Q: The target is a DUF4384 domain-containing protein from Planktothrix agardhii.

Target sequence: MILITVTQNIFTRFNFKTLNSMTHPQLWNELKTKTTAKNKMGVVLAGNVGHLGMRHKTPNLYLDTVPINSDIWLKINLEQPGHLILLEREPSGVMCCICPSEYAPQFQVKPGETTLPQYPPSPYPVFTATEEGQEQMLAVITPDKPSLHWLEKSQQEALELDHQHLYELLTYVEGRSDSQVFYTEYQVVDVLKTV

Starting nanobody sequence: QVQLVESGGGVVQPGRSLRLSCAASGFTISFHLMGWYRQAPGKQRELVASIYEPPGLTYYADSVKGRFTISRDNSKNTMYLQMNSLKPEDTAVYYCAKIINVLRGDVLLVWGQGTQVTVSS

Backbone model:
């Protein structure tokens, strides 16, 4: 009976994080724990039409579910200007940087609502949800331009993220006190399968 | 089933105009991202213009801005490309497409068969 207590304390100390030893998914989850605000980012169905003087621009809620093959916009709300790094994690577990990228090359963003894709200059005004399952998104916003060397590659073509990219980003975020981190998730569902 | 049929191509002299049509069947073009691609001999296909309605967003490649106009007629389920001030560099097979832009930068396309446009003196 006395031997059980010592084992418990040893396992508690093994939970001390070391970023360099974390796996690719563990680094994603660690960045997610840095979330600084809720309800600042989410997805809406594209095709909402502004009316001349007749509507307000505030959808009250972002979507939790999106029908497969729907066209969507990503909405991000900033109270202050900043530099946006936007990451996406697919249902498969593949992770990509979608801002900066060819779909969102301007990562210095103004206060208020920013919409992705950045149209213009992106040739595509929408994204289409084609993969069934959970989509996850993380935004990292900093006042100064991030000093991450892989952002240059990502500006030309959306970069698939590996362990080193996530490690460097998380180290950068942990080295500062002025980062904002937003998180959102939604489910892509095939409504025809339920019938 | 989804089908796209292009028409209106031909041989024209530089400086002239053509209007391409894309008749869609098996879906309505409303609420879809639609576009025109072209492929010149020995080159990869390139996006020329796209339209998304509502709210009426259009895109044009720099090489065609001010000369080409994309439009659609929802009552006819048809998309158009008005090509003015044609240049020899516009010689290509023109394809209409339903464009599916996925989050990680992949573009999936449903194509028509294409229509040849030849601009020569």
């Amino acid at each position: 009976m006395i031997l059980i207590t010592v084992t418990q304390n040893i396992f508690t100390r093994f939970n001390f994080k070391t970023l360099n030893s974390m796996t690719h998914p563990q680094l994603w989850n660690e960045l997610k724990t840095k979330t600084t605000a809720k309800n600042k980012m989410g997805v809406v169905l594209a095709g909402n039409v502004g009316h001349l003087g007749m509507r307000h621009k505030t959808p009250n809620l972002y979507l939790d579910t999106v029908p497969i093959n729907s066209d969507i916009w990503l909405k991000i709300n900033l109270e202050q200007p900043g530099h946006l790094i936007l990451l996406e994690r697919e249902p498969s577990g593949v992770m990509c940087c979608i801002c900066p990228s060819e779909y969102a090359p301007q990562f210095q963003v103004k206060p208020g609502e920013t919409t992705l894709p950045q149209y213009p200059p992106s040739p595509y005004p929408v994204f289409t949800a084609t993969e069934e399952g959970q989509e996850q998104m993380l935004a990292v916003i900093t006042p100064d331009k991030p000093s991450l060397h892989w952002l240059e590659k990502s500006q030309q073509e959306a970069l698939e993220l590996d362990h080193q990219h996530l490690y460097e980003l998380l180290t950068y975020v942990e080295g500062r006190s002025d980062s904002q981190v937003f998180y959102t998730e939604y489910q892509v569902v095939d409504v025809l399968k339920t019938v | 089933q989804v089908q796209l049929v292009e028409s209106g191509g031909g041989v024209v002299q530089p400086g002239r105009s053509l209007r391409l049509s894309c008749a869609a069947s098996g879906f309505t073009i409303s609420f879809h991202l639609m576009g025109w691609y072209r492929q010149a001999p020995g080159k990869q296909r390139e996006l020329v213009a796209s339209i998304y309605e509502p709210p009426g967003l259009t895109y044009y490649a720099d090489s065609v801005k001010g000369r080409f106009t994309i439009s659609r007629d929802n009552s006819k389920n048809t998309m158009y490309l008005q090509m003015n001030s044609l240049k020899p560099e516009d010689t290509a097979v023109y394809y209409c497409a339903k464009i599916i832009n996925v989050l990680r930068g992949d573009v999936l396309l449903v194509w028509g068969q294409g229509t040849q446009v030849t601009v020569s003196s």

All structures and shifts in binding here come from a computational model's assessment of predicted interfaces, and none is measured.

With each chain numbered sequentially, how does the first round go, changing the binder's Ser50 to Ile and Tyr59 to Met?

A: The variant ranks lower than the start, which stays as the template, the best design so far. These CDR2 changes remove two hydroxyls and an aromatic ring. Neither design can be placed reliably on the target, so contacts cannot explain the result.

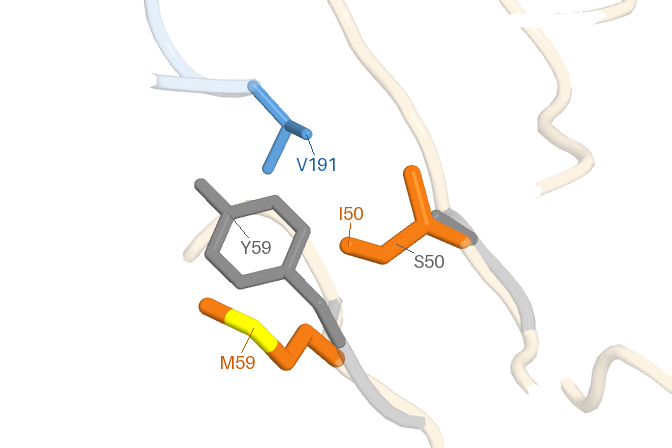
Ser50 to Ile and Tyr59 to Met near target Val191, with the old binder laid onto the new pose, old side chains gray, new ones orange and target residues blue. Here and below, any dashes link polar atoms that lie close in one sampled model; the discussion ignores those that don't recur across predictions.

Q: What about Tyr52 to Leu in CDR2, with Leu103 to Gln in CDR3?

A: Predicted affinity falls. One loop loses an aromatic ring and the other trades a hydrophobic side chain for an amide. The binding geometry is uncertain, and the two effects cannot be separated.

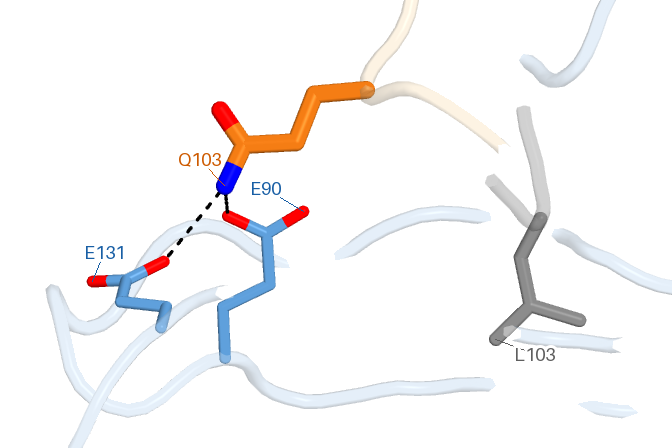
Leu103 to Gln near target Glu90 and Glu131, with the old binder overlaid on the new pose.

Q: And Val107 to Tyr in CDR3?

A: It underperforms the template in silico. Tyrosine needs much more room than valine, but without a dependable pose there is no telling whether crowding is responsible.

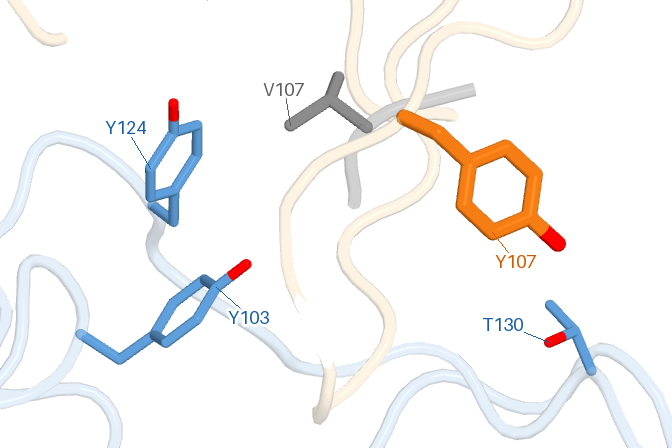
Val107 to Tyr with target Tyr103, Tyr124 and Thr130.

Q: How does Leu57 to Ile fare alongside Ile99 to Asn?

A: The pair ranks lower. The first change moves a branch closer to the CDR2 backbone, and the second makes a hydrophobic CDR3 position polar. Their contacts are unresolved both before and after.

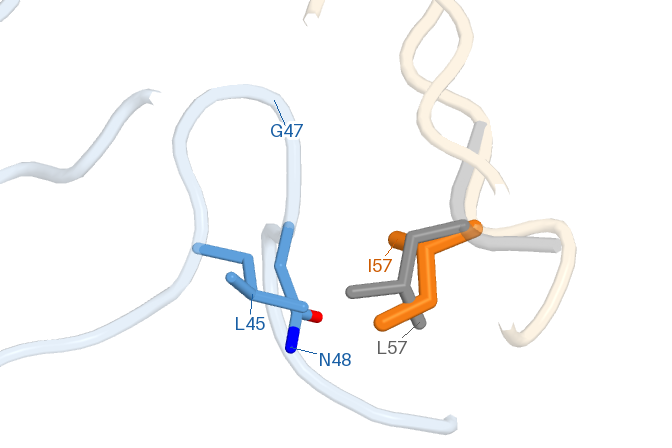
Leu57 to Ile near target Leu45, Gly47 and Asn48, with the old binder superimposed on the new pose.

Q: What does Ser50 to Met do by itself?

A: Predicted affinity falls. Both variants with a larger, hydrophobic residue at this CDR2 position have now lost ground. That may suggest a preference for something small or polar, though the earlier one carried a second change and neither has a reliable pose.

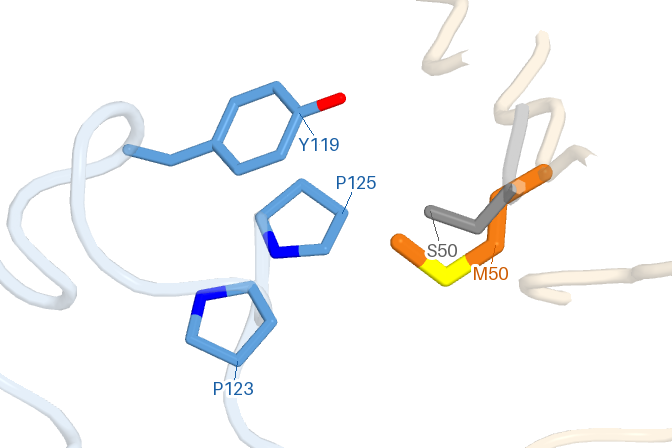
Ser50 to Met beside target Tyr119, Pro123 and Pro125.

Q: What happens in CDR1 with Leu33 to Asp?

A: This variant underperforms in silico. A charge is costly to bury where a hydrocarbon once sat, but the placement is too uncertain to show whether that happens here.

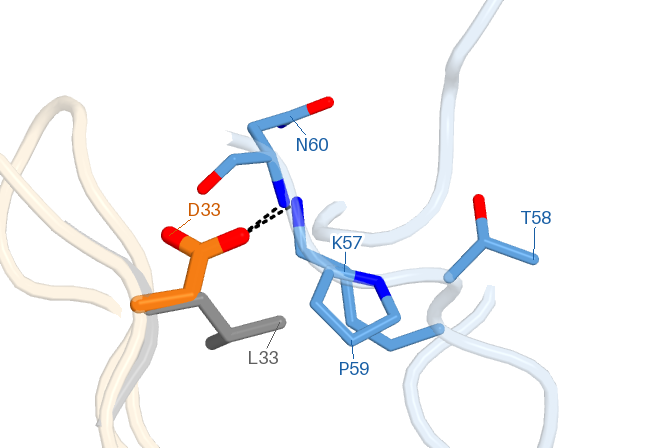
Leu33 to Asp near target Lys57, Thr58, Pro59 and Asn60, with the old binder laid onto the new pose.

Q: And Arg104 to Met in CDR3?

A: It ranks below the template. Methionine keeps a long, flexible chain but gives up the positive charge. The charge may therefore matter, although no partner can be assigned to it in these uncertain complexes.

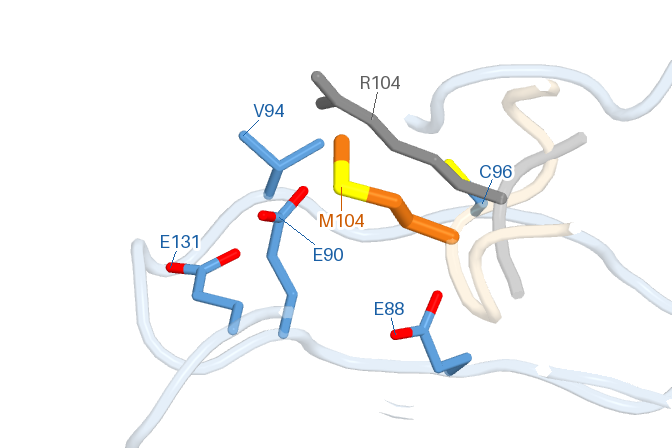
Arg104 to Met among target Glu88, Glu90, Cys96 and Glu131.

Q: How about Tyr59 to Asp?

A: Predicted affinity falls when a short acid replaces this CDR2 ring. Again, there are no trustworthy contacts to explain why.

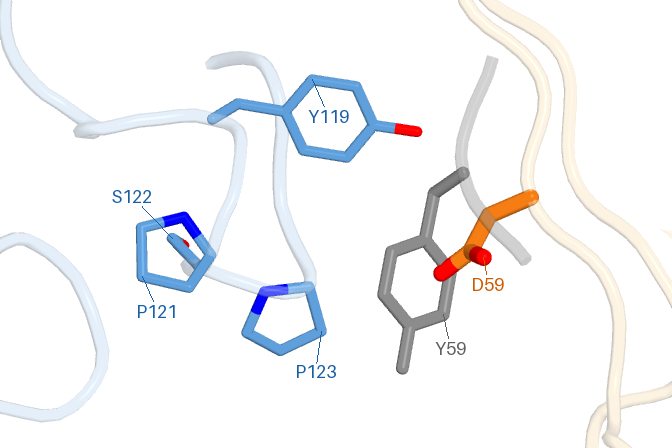
Tyr59 to Asp beside target Tyr119, Pro121, Ser122 and Pro123.

Q: What comes of Leu103 to Val?

A: The design underperforms in silico. Valine keeps this CDR3 position hydrophobic but shortens it. Read with the earlier glutamine variant, this could mean that reach and hydrophobicity both count, though the pose remains unsettled.

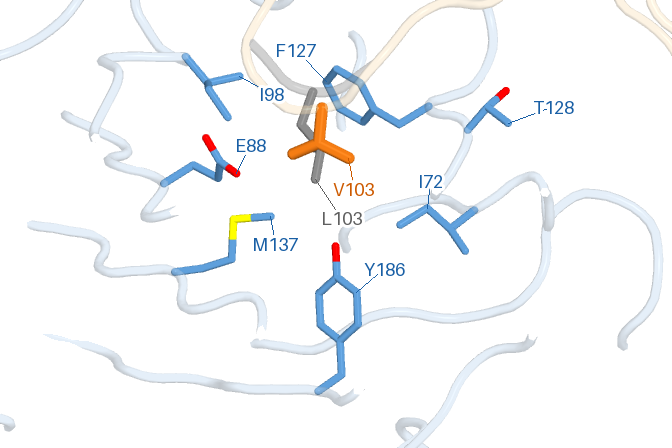
Leu103 to Val with target Glu88, Ile98, Phe127 and Met137.

Q: What about Asn101 to Phe together with Gly105 to Ile?

A: The combination ranks lower, and the start remains the template. CDR3 gains two bulky hydrophobic groups and loses a glycine, which allows turns that isoleucine disfavors. No reliable structure shows which change is responsible.

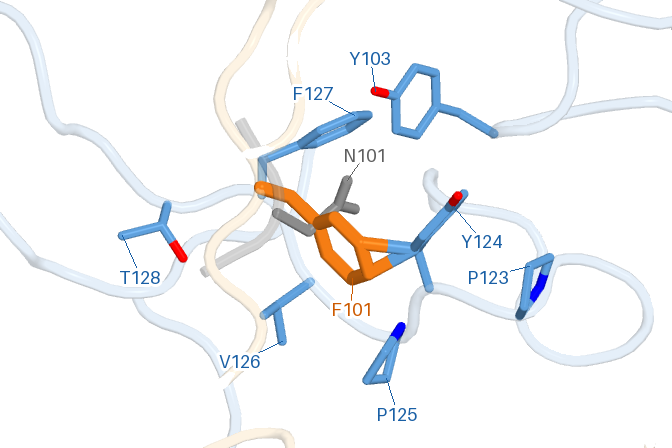
Asn101 to Phe among target Tyr103, Tyr124, Phe127 and Thr128.

Q: And Asn101 to Leu?

A: Predicted affinity rises sharply, and this becomes the template. Where the asparagine design had no dependable placement, the leucine design settles into a defined one. Leu101 nestles against the target's Tyr103, Pro117, Tyr124 and Phe127, while its backbone hydrogen-bonds to that of target Thr128. These rings should suit a hydrocarbon better than a polar amide, so leucine probably anchors CDR3.

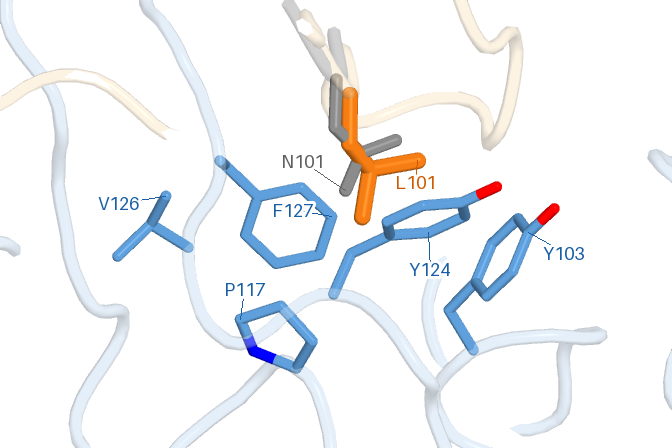
Asn101 to Leu among target Tyr103, Pro117, Tyr124 and Phe127.

Q: On that template, what does Leu103 to Met do?

A: It ranks about level, so leucine stays. The binder's Leu103 lies against target Leu74, Glu88 and Phe127. Methionine keeps the latter two and exchanges Leu74 for Ile98 and Met137. The trade appears even, suggesting that this site accepts either hydrophobic shape if it reaches far enough.

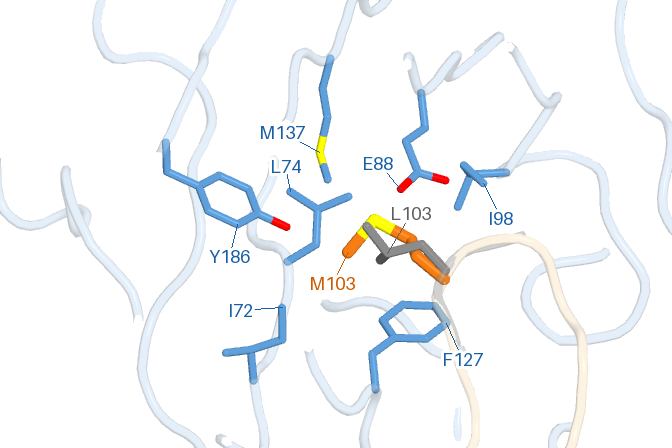
Leu103 to Met with target Leu74, Glu88, Ile98, Phe127 and Met137.

Q: How does Leu101 to Ile compare?

A: Predicted affinity falls steeply, and the template keeps leucine. Isoleucine retains the backbone bond to target Thr128 and still meets Tyr103, Tyr124 and Phe127, but loses Pro117. Since the two side chains are isomers, shape is the likely cause: branching next to the backbone seems to fill this site less well.

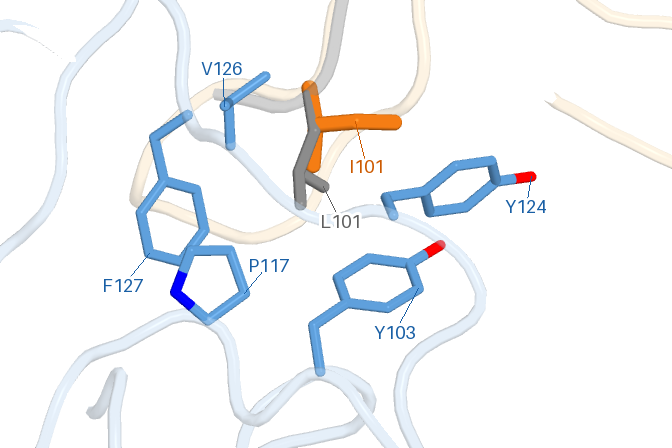
Leu101 to Ile beside target Tyr103, Pro117, Tyr124 and Phe127.

Q: What about Tyr59 to Glu in CDR2?

A: It underperforms in silico and is dropped. The tyrosine rests on target Pro123, whereas glutamate touches and hydrogen-bonds to target Tyr119. Elsewhere, the binder's Leu33 and Leu47 lose contact with target Val126 and Pro123 respectively, and its Tyr37 loses a hydrogen bond to target Tyr124. The ring may help seat this whole face, which would also fit the aspartate and methionine variants.

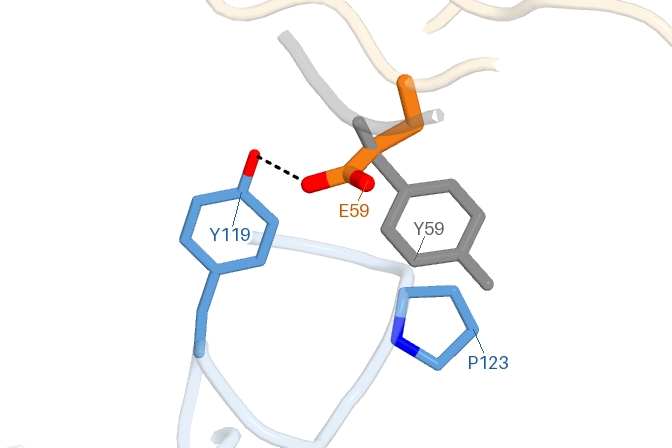
Tyr59 to Glu with target Tyr119 and Pro123.

Q: What follows from Phe31 to Glu in CDR1 plus Ile100 to Gln in CDR3?

A: The pair outperforms the template in silico, and both changes carry forward. Phe31 only grazes target Gly47 and Asp71, and Glu31 just brushes Asp71. Ile100 contacts target Thr128, while Gln100 reaches Thr130 too. The binder's Tyr52 also picks up target Gly47. Either the added contact or the removal of a little-used hydrophobic ring could help, and this round cannot separate them.

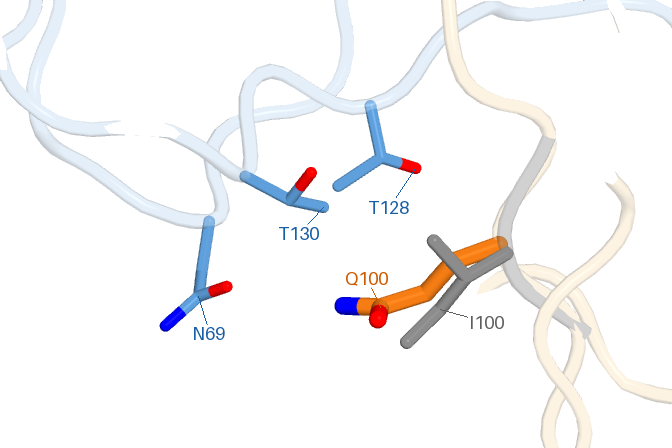
Ile100 to Gln near target Asn69, Thr128 and Thr130.

Q: And His32 to Gln in CDR1?

A: Predicted affinity is essentially unchanged, so histidine is kept. It has only a glancing contact with target Asp71, and glutamine has no consistent partner. The contact between binder Tyr52 and target Gly47 disappears too, which suggests that neither contributes much.

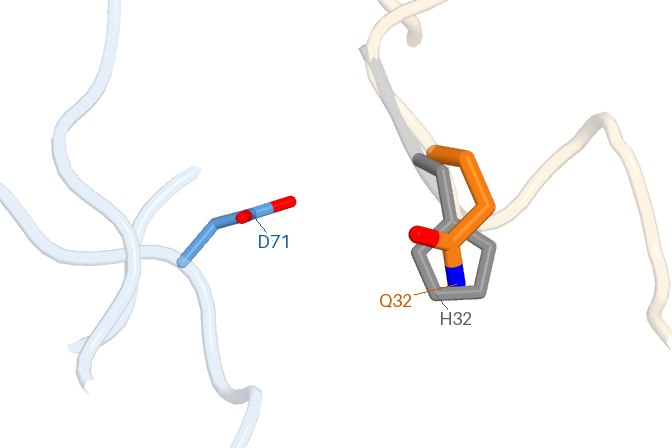
His32 to Gln beside target Asp71.

Q: How does Pro55 to Ala in CDR2 fare?

A: It ranks higher and becomes the template. Proline makes no lasting contact, whereas alanine sits against target Trp73. The neighboring binder residue Pro54 gains a backbone-to-backbone hydrogen bond with target Asn48, while Tyr52 lets go of target Gly47. Removing one of two consecutive prolines plausibly frees the loop to fit this surface.

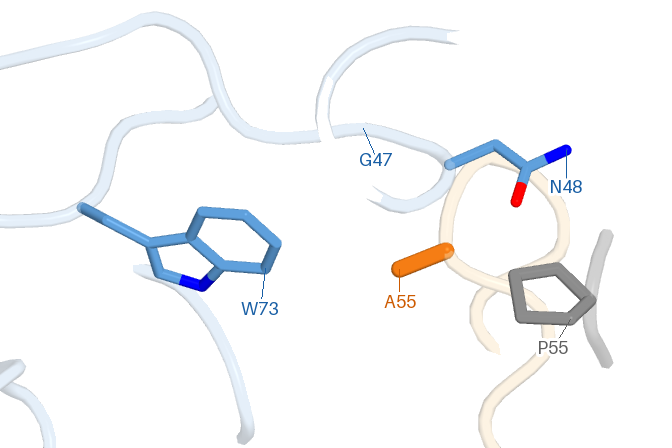
Pro55 to Ala near target Gly47, Asn48 and Trp73, with the old binder overlaid on the new pose.

Q: Which design ranks highest overall?

A: The one combining Phe31 to Glu, Pro55 to Ala, Ile100 to Gln and Asn101 to Leu. It ranks far above the start, and its interface is predicted with confidence.

Its sequence: QVQLVESGGGVVQPGRSLRLSCAASGFTISEHLMGWYRQAPGKQRELVASIYEPAGLTYYADSVKGRFTISRDNSKNTMYLQMNSLKPEDTAVYYCAKIQLVLRGDVLLVWGQGTQVTVSS

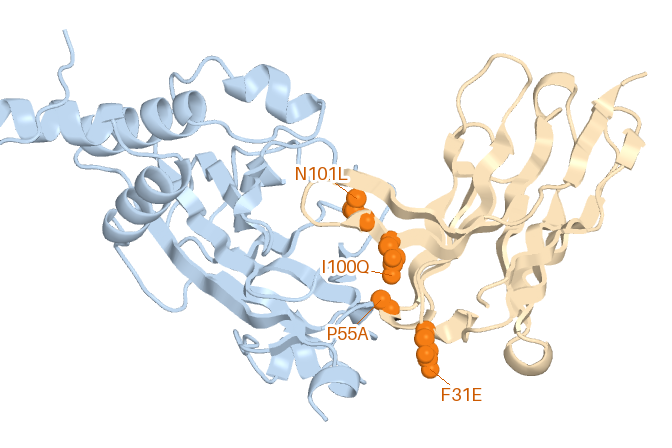
The whole final complex, with the target pale blue, the binder pale orange and side chains that differ from the start as orange spheres.

Q: What does this target want from a binder?

A: Above all, the predictions favor leucine at binder position 101, set among target Tyr103, Pro117, Tyr124 and Phe127, with its backbone bonded to Thr128. Further along CDR3, they favor leucine or methionine at 103, against target Phe127 and Met137, and arginine at 104, which forms a salt bridge with target Glu90 in the final model.

The target loop around Tyr124 gathers much of the remaining contact, from binder Leu33, Tyr52, Leu57, Tyr59, Ile99 and Val107 and framework residues Tyr37 and Leu47. This side of the binder is mostly hydrophobic or aromatic, though not every position is tested alone. Alanine is preferred to proline at 55, beside target Trp73, and Glu31 and Gln100 are favored as a pair.

The predictions argue against isoleucine at binder position 101 and an acid at 59. With less structural support, they also disfavor aspartate at 33, methionine at 50 or 104, valine at 103 and tyrosine at 107. Hydrophobicity alone appears insufficient, and the favored side chains also match the length and branching that each site accommodates.